# Editing an antibody Fv against a SnoaL-like protein

The target was a SnoaL-like domain-containing protein from the Mycobacterium simiae complex.

Target sequence: MTELNHPQPQLVFDIVDTMDVDKLATLFAEGARVVFGNQAPYVGQEAIKRGAKDFFDTIAGLKHTLMRVWEVGDDTIAHVEATYQRKDGTEVSLPVATIYHTNGDGKIDDYRVFFDVTPIYM

Starting VH and VL, each numbered sequentially: VH: EVQLLESGGGLEQPGGSLRLSCVVSGFTEKPIFMNWVRQAPGKGLEWVAIILPVVNLKYHADSVKGRFTISRDDSKNTLFLQMNNLRAEDTAVYYCTTQIITKKRGYTYFWGQGTLVTVSS VL: DIVMTQSPLSLPVSPGEPASISCRSTQSLQFEDRNLLDWYLQKPGQSPQLLIYLASNRASGVPDRFSGSGSGTYFTLKISRVEAEDFGVYYCVQRLQFPYTFGQGTKLEIK

Co-folded model of the target and the binder:
Amino acid sequence: MTELNHPQPQLVFDIVDTMDVDKLATLFAEGARVVFGNQAPYVGQEAIKRGAKDFFDTIAGLKHTLMRVWEVGDDTIAHVEATYQRKDGTEVSLPVATIYHTNGDGKIDDYRVFFDVTPIYM
Amino acid sequence: EVQLLESGGGLEQPGGSLRLSCVVSGFTEKPIFMNWVRQAPGKGLEWVAIILPVVNLKYHADSVKGRFTISRDDSKNTLFLQMNNLRAEDTAVYYCTTQIITKKRGYTYFWGQGTLVTVSS
Amino acid sequence: DIVMTQSPLSLPVSPGEPASISCRSTQSLQFEDRNLLDWYLQKPGQSPQLLIYLASNRASGVPDRFSGSGSGTYFTLKISRVEAEDFGVYYCVQRLQFPYTFGQGTKLEIK
């Protein structure tokens, strides 16, 4: 068993895949920053939940498949395949890089998602 | 029912500025794309600018880059096109359009009636 | 930019006759199993209205006489029997990449 001070990537993405903004918020420190694609940062629990809800409301489903992980100190870098289900019943899979930093309490305080969002809406 | 109403068009001199507005009403779903499309008199359609509101991602046609800026005010459900340094070739009817994806109907598109911009030297 | 070329640019027809309009792109419009090509009709004095999305799907309220087909770089819009309300200018548009680009238009006009 690995005695890590930060959330395991599979657990993180399983929680994100629920599309439950209250569960999602439990991953983050009180003043955490989330950057989603090219957007300005969402800072703090309330902004993170509002930003996530706005995005989740545009899709019908989400599934991350973990491809590779690099851990460098308190930073985790994950290459995932993210599958988005559209509201019309079709889906699209995209390559995504997610980088997150974990603080001393095991909470994420910086979480960044690098991808091109536009194919979801094609 | 979703309706889009453009305003802010008019007559302007070259080098001048205008701000177009598009008020969206009857909206029950968040729009996926919001766009400005223009049509010069007697000519075809030209895509001017697009915003993906959910991620605030913006694109502009090369012909207007640096001069026009698309933006949105969520509190008033209003799309804008700020048009600076106007040129005669910007003369056109400007349409606001939006796209929604729904479970029932899939892709649904809405267009406004257009607002005329005339740039005359 | 992807260039969209329509043919013909003008198409005189009598009511009751079939019509066919083509659209060609400078690169494939295929993304996954989809072709990101839509067709619009602009009637005189009106805003454009969507007829066909994703090459072959009729938009809501569009009559069965309209059909779209094609894939990759070549697409066709067909009207099985032209009616009086069908006259106007038809445009194809690609949505594969920004900037989105329209064909030059095909004017369907009474013969």

All structures and binding changes described here were computed, and none was measured in the laboratory.

## Variant 1

VH I32V with VH Y107F pushed predicted binding essentially nowhere. In CDR-H1, the shorter Val32 kept its contact with target Tyr121 but no longer reached Thr58. In CDR-H3, Phe107 still lay against target Met122 but lacked the hydroxyl to hydrogen-bond to its backbone. A new salt bridge between VH Glu29 and target Lys87 may have offset these losses. The parent sequence was retained.

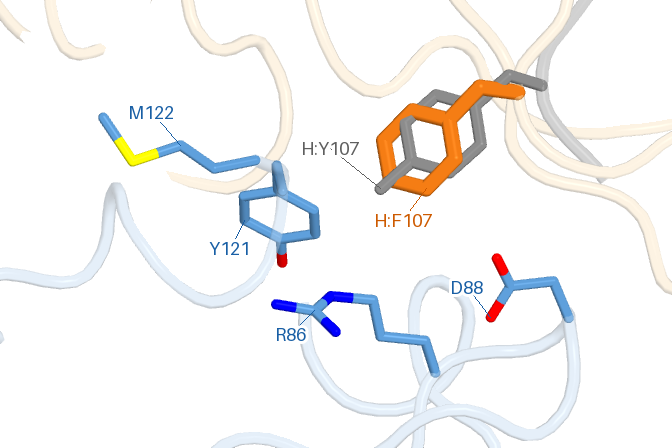
VH Y107F beside target Arg86, Asp88, Tyr121 and Met122, with the old side chain gray, the new one orange and target residues blue. Only one of the repeated predictions is pictured each time, with dashes for its possible hydrogen bonds; the text goes by what most predictions agree on, which may be fewer bonds.

## Variant 2

The VH K103R, VL L36I variant was predicted to bind about as well as the parent sequence, which stayed in place. Where VH Lys103 had grazed target Lys87, arginine formed a hydrogen bond, but between backbones, which requires no particular side chain. VL Ile36, in CDR-L1, covered target Met122 as its isomer leucine had.

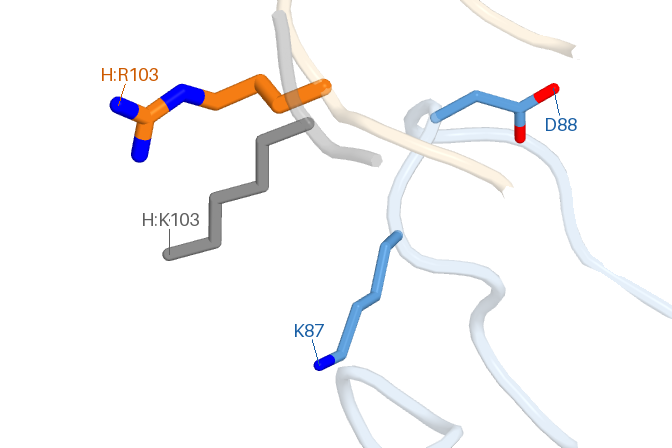
VH K103R near target Lys87 and Asp88.

## Variant 3

VH F33Y with VH G106Q likely disfavored complex formation, and both were dropped. VH Phe33 had rested against target Tyr121, while VH Gly106 skimmed Asp88. Both edits added bulk and polarity, so crowding was possible, but the variant could not be placed reliably on the target and its contacts offered no explanation.

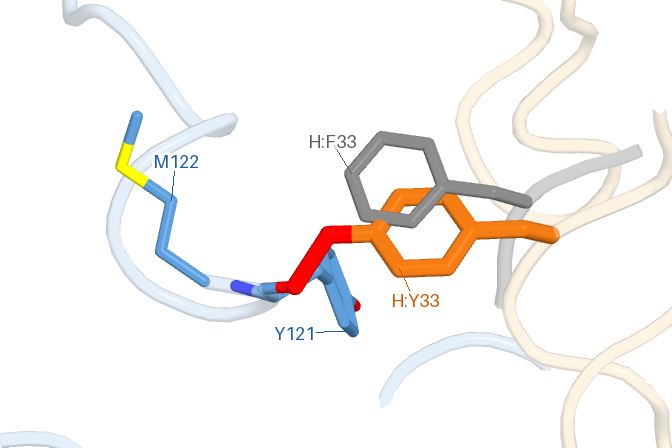
VH F33Y near target Tyr121 and Met122.

## Variant 4

What VH T102R and VH Y107W produced was essentially unaltered predicted binding. VH Arg102 only brushed target Lys87, forming no salt bridge with nearby Asp88. The larger ring of VH Trp107 met target Tyr121 instead of Met122, apparently exchanging one hydrophobic contact for another. Neither edit was kept.

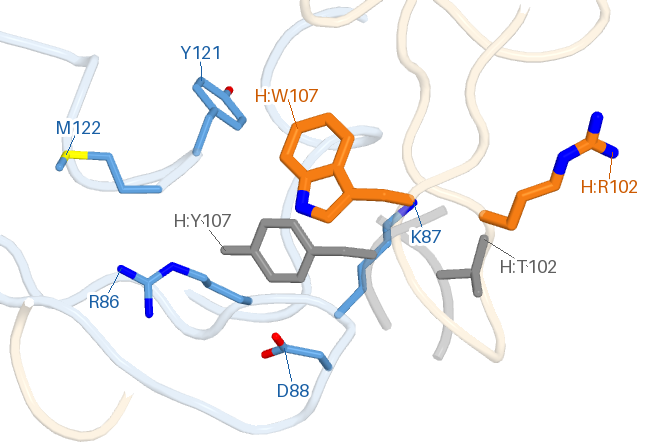
VH Y107W and T102R with target Arg86, Lys87, Asp88, Tyr121 and Met122.

## Variant 5

VH N56T with VL E32Q pushed predicted binding upward. Position 56, in CDR-H2, remained marginal to target Gln39. In CDR-L1, Glu32 had leaned on target Val92, whereas Gln32 hydrogen-bonded to the backbone of Ser93 in the same strand. An amide can donate a hydrogen bond where a carboxylate cannot, and its neutrality may suit the neighborhood of target Glu91. That made E32Q the more plausible contributor, although it was not tested alone. Both edits entered the parent sequence.

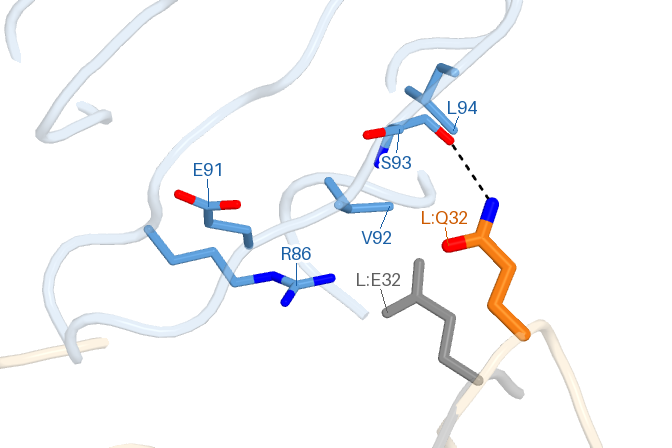
VL E32Q beside target Arg86, Glu91, Val92, Ser93 and Leu94.

## Variant 6

The variant carrying VH L52G, T56I and L57M was expected to bind much like the parent sequence and was set aside. Glycine gave up the contact of VH Leu52 with target Tyr121. Meanwhile, VH Ile56 settled against target Gln39, and the flexible VH Met57 reached Val117 and Thr118. Gains and losses within CDR-H2 seemed to cancel.

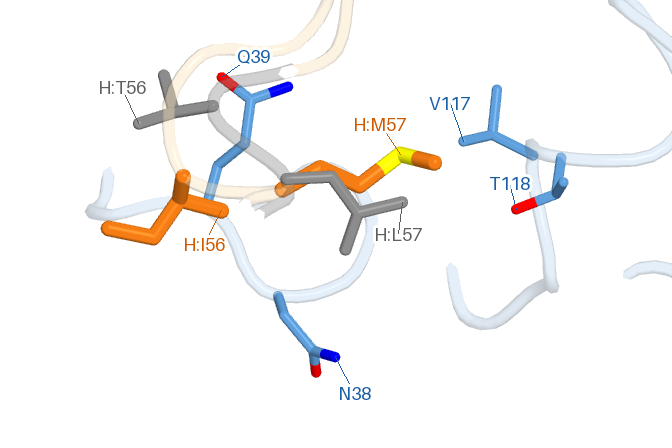
VH T56I and L57M near target Asn38, Gln39, Val117 and Thr118.

## Variant 7

VH R105H with VL L96K and Y100I likely favored complex formation, and this variant became the parent sequence. The contacts did not explain the gain. VH position 105 and VL position 100 made no persistent target contact before or after, and VL position 96 only grazed Met122. An indirect effect on the shape of CDR-H3 or CDR-L3 was conceivable.

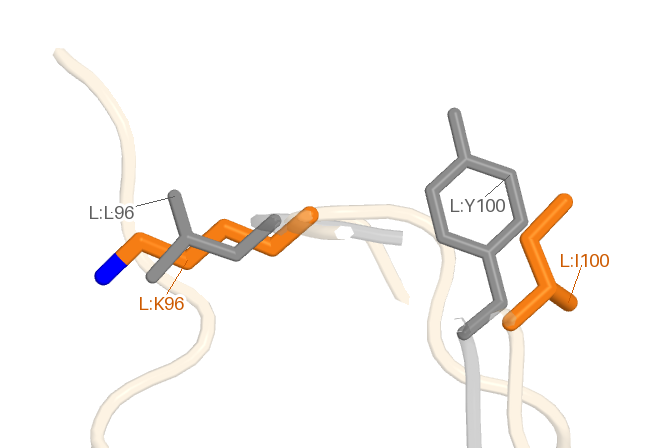
VL L96K and Y100I, with no target residue close enough to be drawn.

## Variant 8

What VH K30G, VH I101L and VL K96T produced was much weaker predicted binding, leaving the parent sequence unchanged. VH Lys30 had formed salt bridges with Asp54 and Asp57 on a target helix and lain against Thr58. Glycine supplied neither the charge nor the reach, and the bridge from neighboring VH Glu29 to target Lys87 also vanished. VH Leu101 exchanged target Lys87 for Arg86, while VL Thr96 stayed peripheral. Losing the lysine in CDR-H1 seemed the likeliest cause.

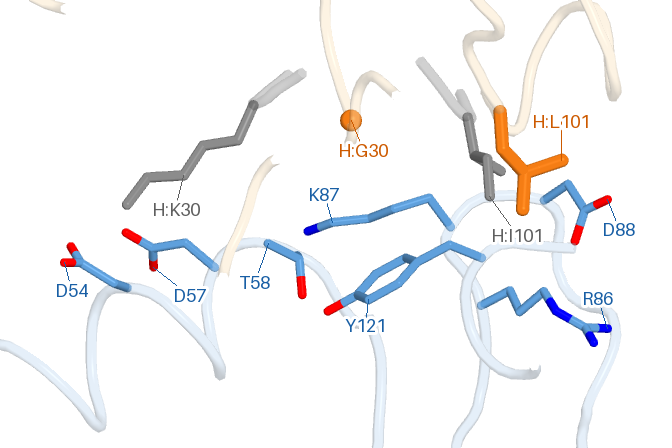
VH I101L and K30G with target Asp54, Asp57, Thr58, Arg86, Lys87, Asp88 and Tyr121.

## Variant 9

VH K30H, V55R and T102K pushed predicted binding sharply downward and were discarded. VH His30, shorter than lysine and mostly uncharged, lost the acidic helix. VH Val55 had nestled against target Phe36, Gln39 and Val117; arginine left that largely hydrophobic patch to pair with Asp54. VH Lys102 stayed marginal, and the bridge between VH Glu29 and target Lys87 broke again. The new ion pair evidently could not compensate.

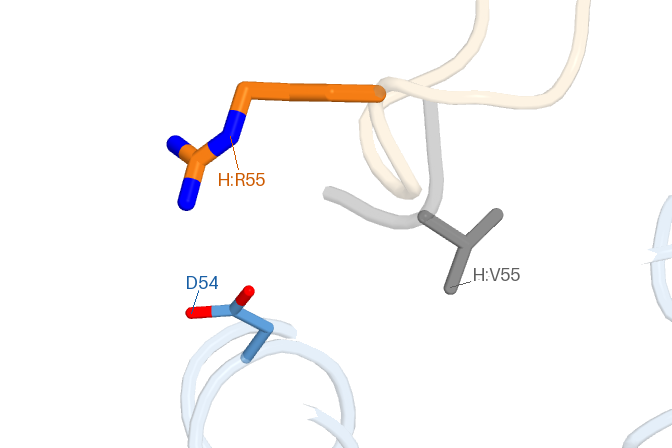
VH V55R and target Asp54, with the old binder laid onto the new pose.

## Variant 10

The VH F33T, Q99N variant was predicted to bind about equally well and was not carried forward. Both shorter side chains withdrew from target Tyr121, giving up the ring contact of Phe33 and the hydrogen bond from Gln99 to the target backbone. CDR-L3 may have compensated, as VL Arg95 engaged target Met122 and VL Phe98 reached Thr118. An aromatic ring at VH position 33 thus appeared dispensable.

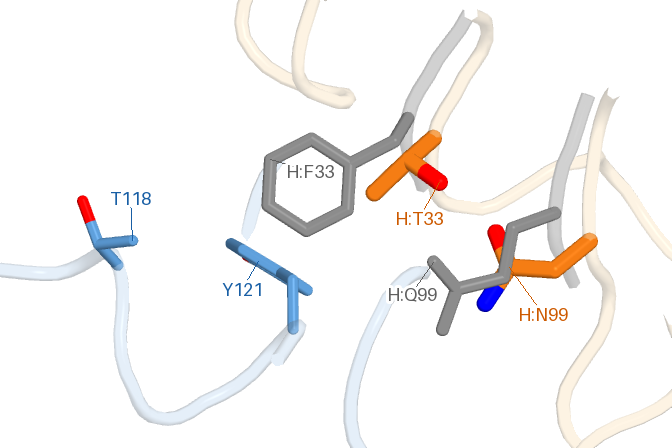
VH F33T and Q99N near target Thr118 and Tyr121.

## Variant 11

VH F33G, V55G and Y107E likely favored complex formation, and all were adopted into the parent sequence. VH Gly33 no longer touched target Tyr121. VH Gly55 traded hydrophobic packing for a hydrogen bond from its backbone to target Gln39. VH Glu107 left target Met122 and formed a salt bridge with Arg86, despite the like charge of nearby Asp88.

Removing side chains may have let CDR-H2 settle differently, since VH Leu52 gained target Thr118 and VH Pro53 gained Thr58. VH Lys30 lost target Asp57 but hydrogen-bonded to the Asp54 backbone. No edit could be credited separately.

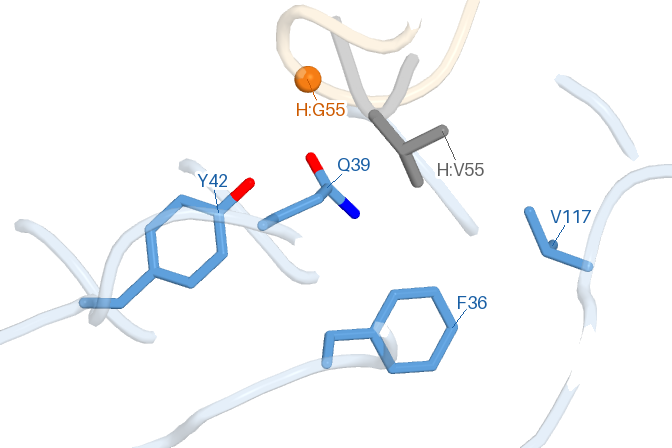
VH V55G beside target Phe36, Gln39, Tyr42 and Val117.

## Variant 12

What VH V54W, VH Q99D and VL Q32E produced was far weaker predicted binding, so the parent sequence stood. VH Val54 had fitted against target Phe36, Gln39 and Tyr121. Tryptophan kept Phe36 and reached Asp54, Phe55 and Val117, but lost Gln39 and Tyr121. Its bulk may have displaced CDR-H1, where Glu29 lost its salt bridge and Lys30 its hold on target Asp54 and Thr58. VH Asp99 made no lasting contact, and VL Glu32 forfeited the hydrogen bond to target Ser93. Any of these changes could have contributed.

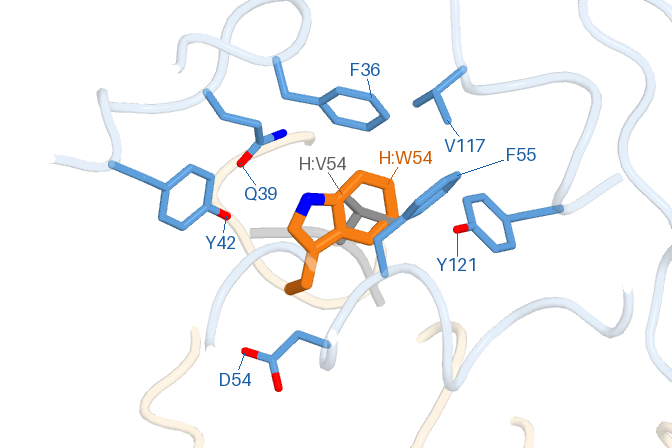
VH V54W among target Phe36, Gln39, Tyr42, Asp54, Phe55, Val117 and Tyr121.

## Variant 13

VH I101L with VL K96T moved predicted binding neither up nor down appreciably, and neither was retained. Like isoleucine, VH Leu101 lay against target Arg86, Lys87 and Asp88, while VL position 96 remained out of contact. These edits had accompanied VH K30G in variant 8. Their neutrality here pointed to K30G as the cause of that decline, although the parent sequence had since changed.

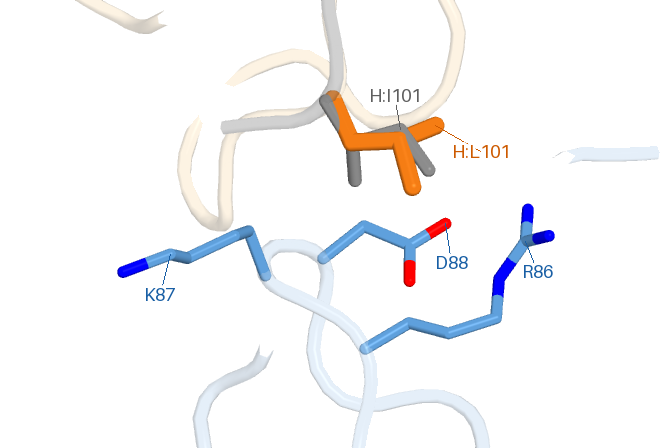
VH I101L beside target Arg86, Lys87 and Asp88.

## Variant 14

The VH I101L, K104G variant was also predicted to match the parent sequence, which was kept. Leucine again preserved the contacts of isoleucine, and VH Lys104 had no stable target contact to lose. As in variant 13, the hydrogen bond from VH Lys30 to the target Asp54 backbone disappeared without evident cost.

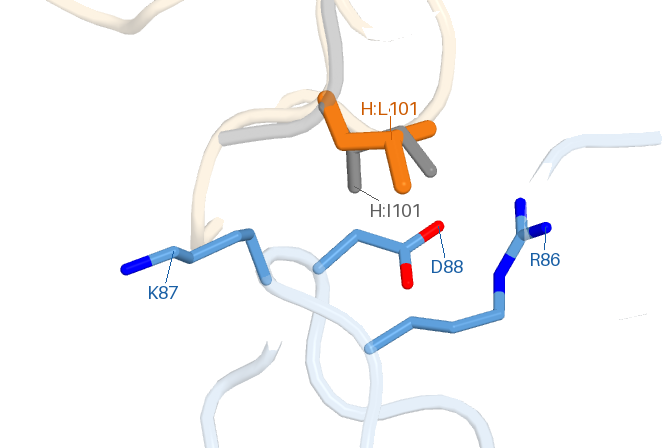
VH I101L with target Arg86, Lys87 and Asp88.

## Variant 15

VH L57F with VL F98N likely disfavored complex formation, and the edits were rejected. VH Phe57 kept target Gln39 and added Val117. However, the small, polar VL Asn98 lost Thr118 and only skimmed Met122, both of which the phenylalanine ring had covered. VH Glu29 and Lys30 also lost contacts with target Lys87, Asp54 and Thr58. Lost hydrophobic packing and a shifted CDR-H1 were both plausible causes.

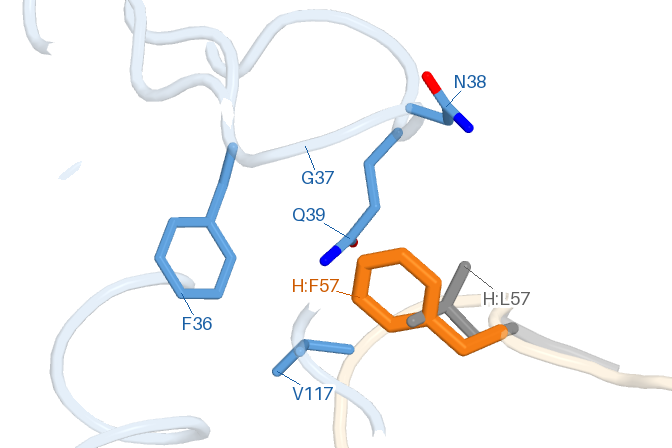
VH L57F near target Phe36, Gly37, Asn38, Gln39 and Val117.

## What the predictions favor

Variant 11 was the best overall, with a confidently modelled interface and far better predicted binding than the starting design. It carried VH F33G, V55G, N56T, R105H and Y107E, together with VL E32Q, L96K and Y100I.

Final sequence: VH: EVQLLESGGGLEQPGGSLRLSCVVSGFTEKPIGMNWVRQAPGKGLEWVAIILPVGTLKYHADSVKGRFTISRDDSKNTLFLQMNNLRAEDTAVYYCTTQIITKKHGETYFWGQGTLVTVSS VL: DIVMTQSPLSLPVSPGEPASISCRSTQSLQFQDRNLLDWYLQKPGQSPQLLIYLASNRASGVPDRFSGSGSGTYFTLKISRVEAEDFGVYYCVQRKQFPITFGQGTKLEIK

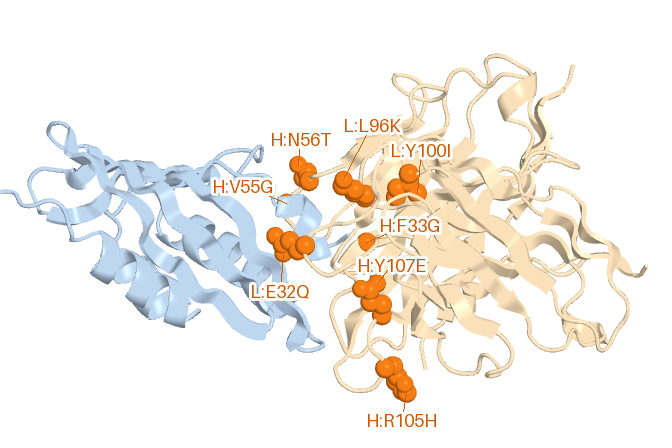
The final complex, with the target pale blue, the binder pale orange and side chains that differ from the start as orange spheres.

The predictions favored hydrophobic cover for target Thr118, Pro119, Tyr121 and Met122, supplied by VH Ile32, Leu52 and Pro53 and by VL Phe31, Phe98 and Ile100. Near target Phe36 and Gln39, they favored compact residues, namely VH Val54 and Gly55. At VH position 33, glycine or threonine sufficed.

Around this core, the preferred design placed lysine at VH 30 against the acidic helix, glutamate at VH 29 and 107 opposite target Lys87 and Arg86, and glutamine at VL 32 beside the Ser93 backbone. VH 101 accepted either isoleucine or leucine.

The edits to avoid were replacement of VH Lys30 and, less certainly, added bulk at VH 33, 54 or 55, a return to glutamate at VL 32, and loss of the ring at VL 98. Each appeared only alongside other edits, so these preferences remained inferences.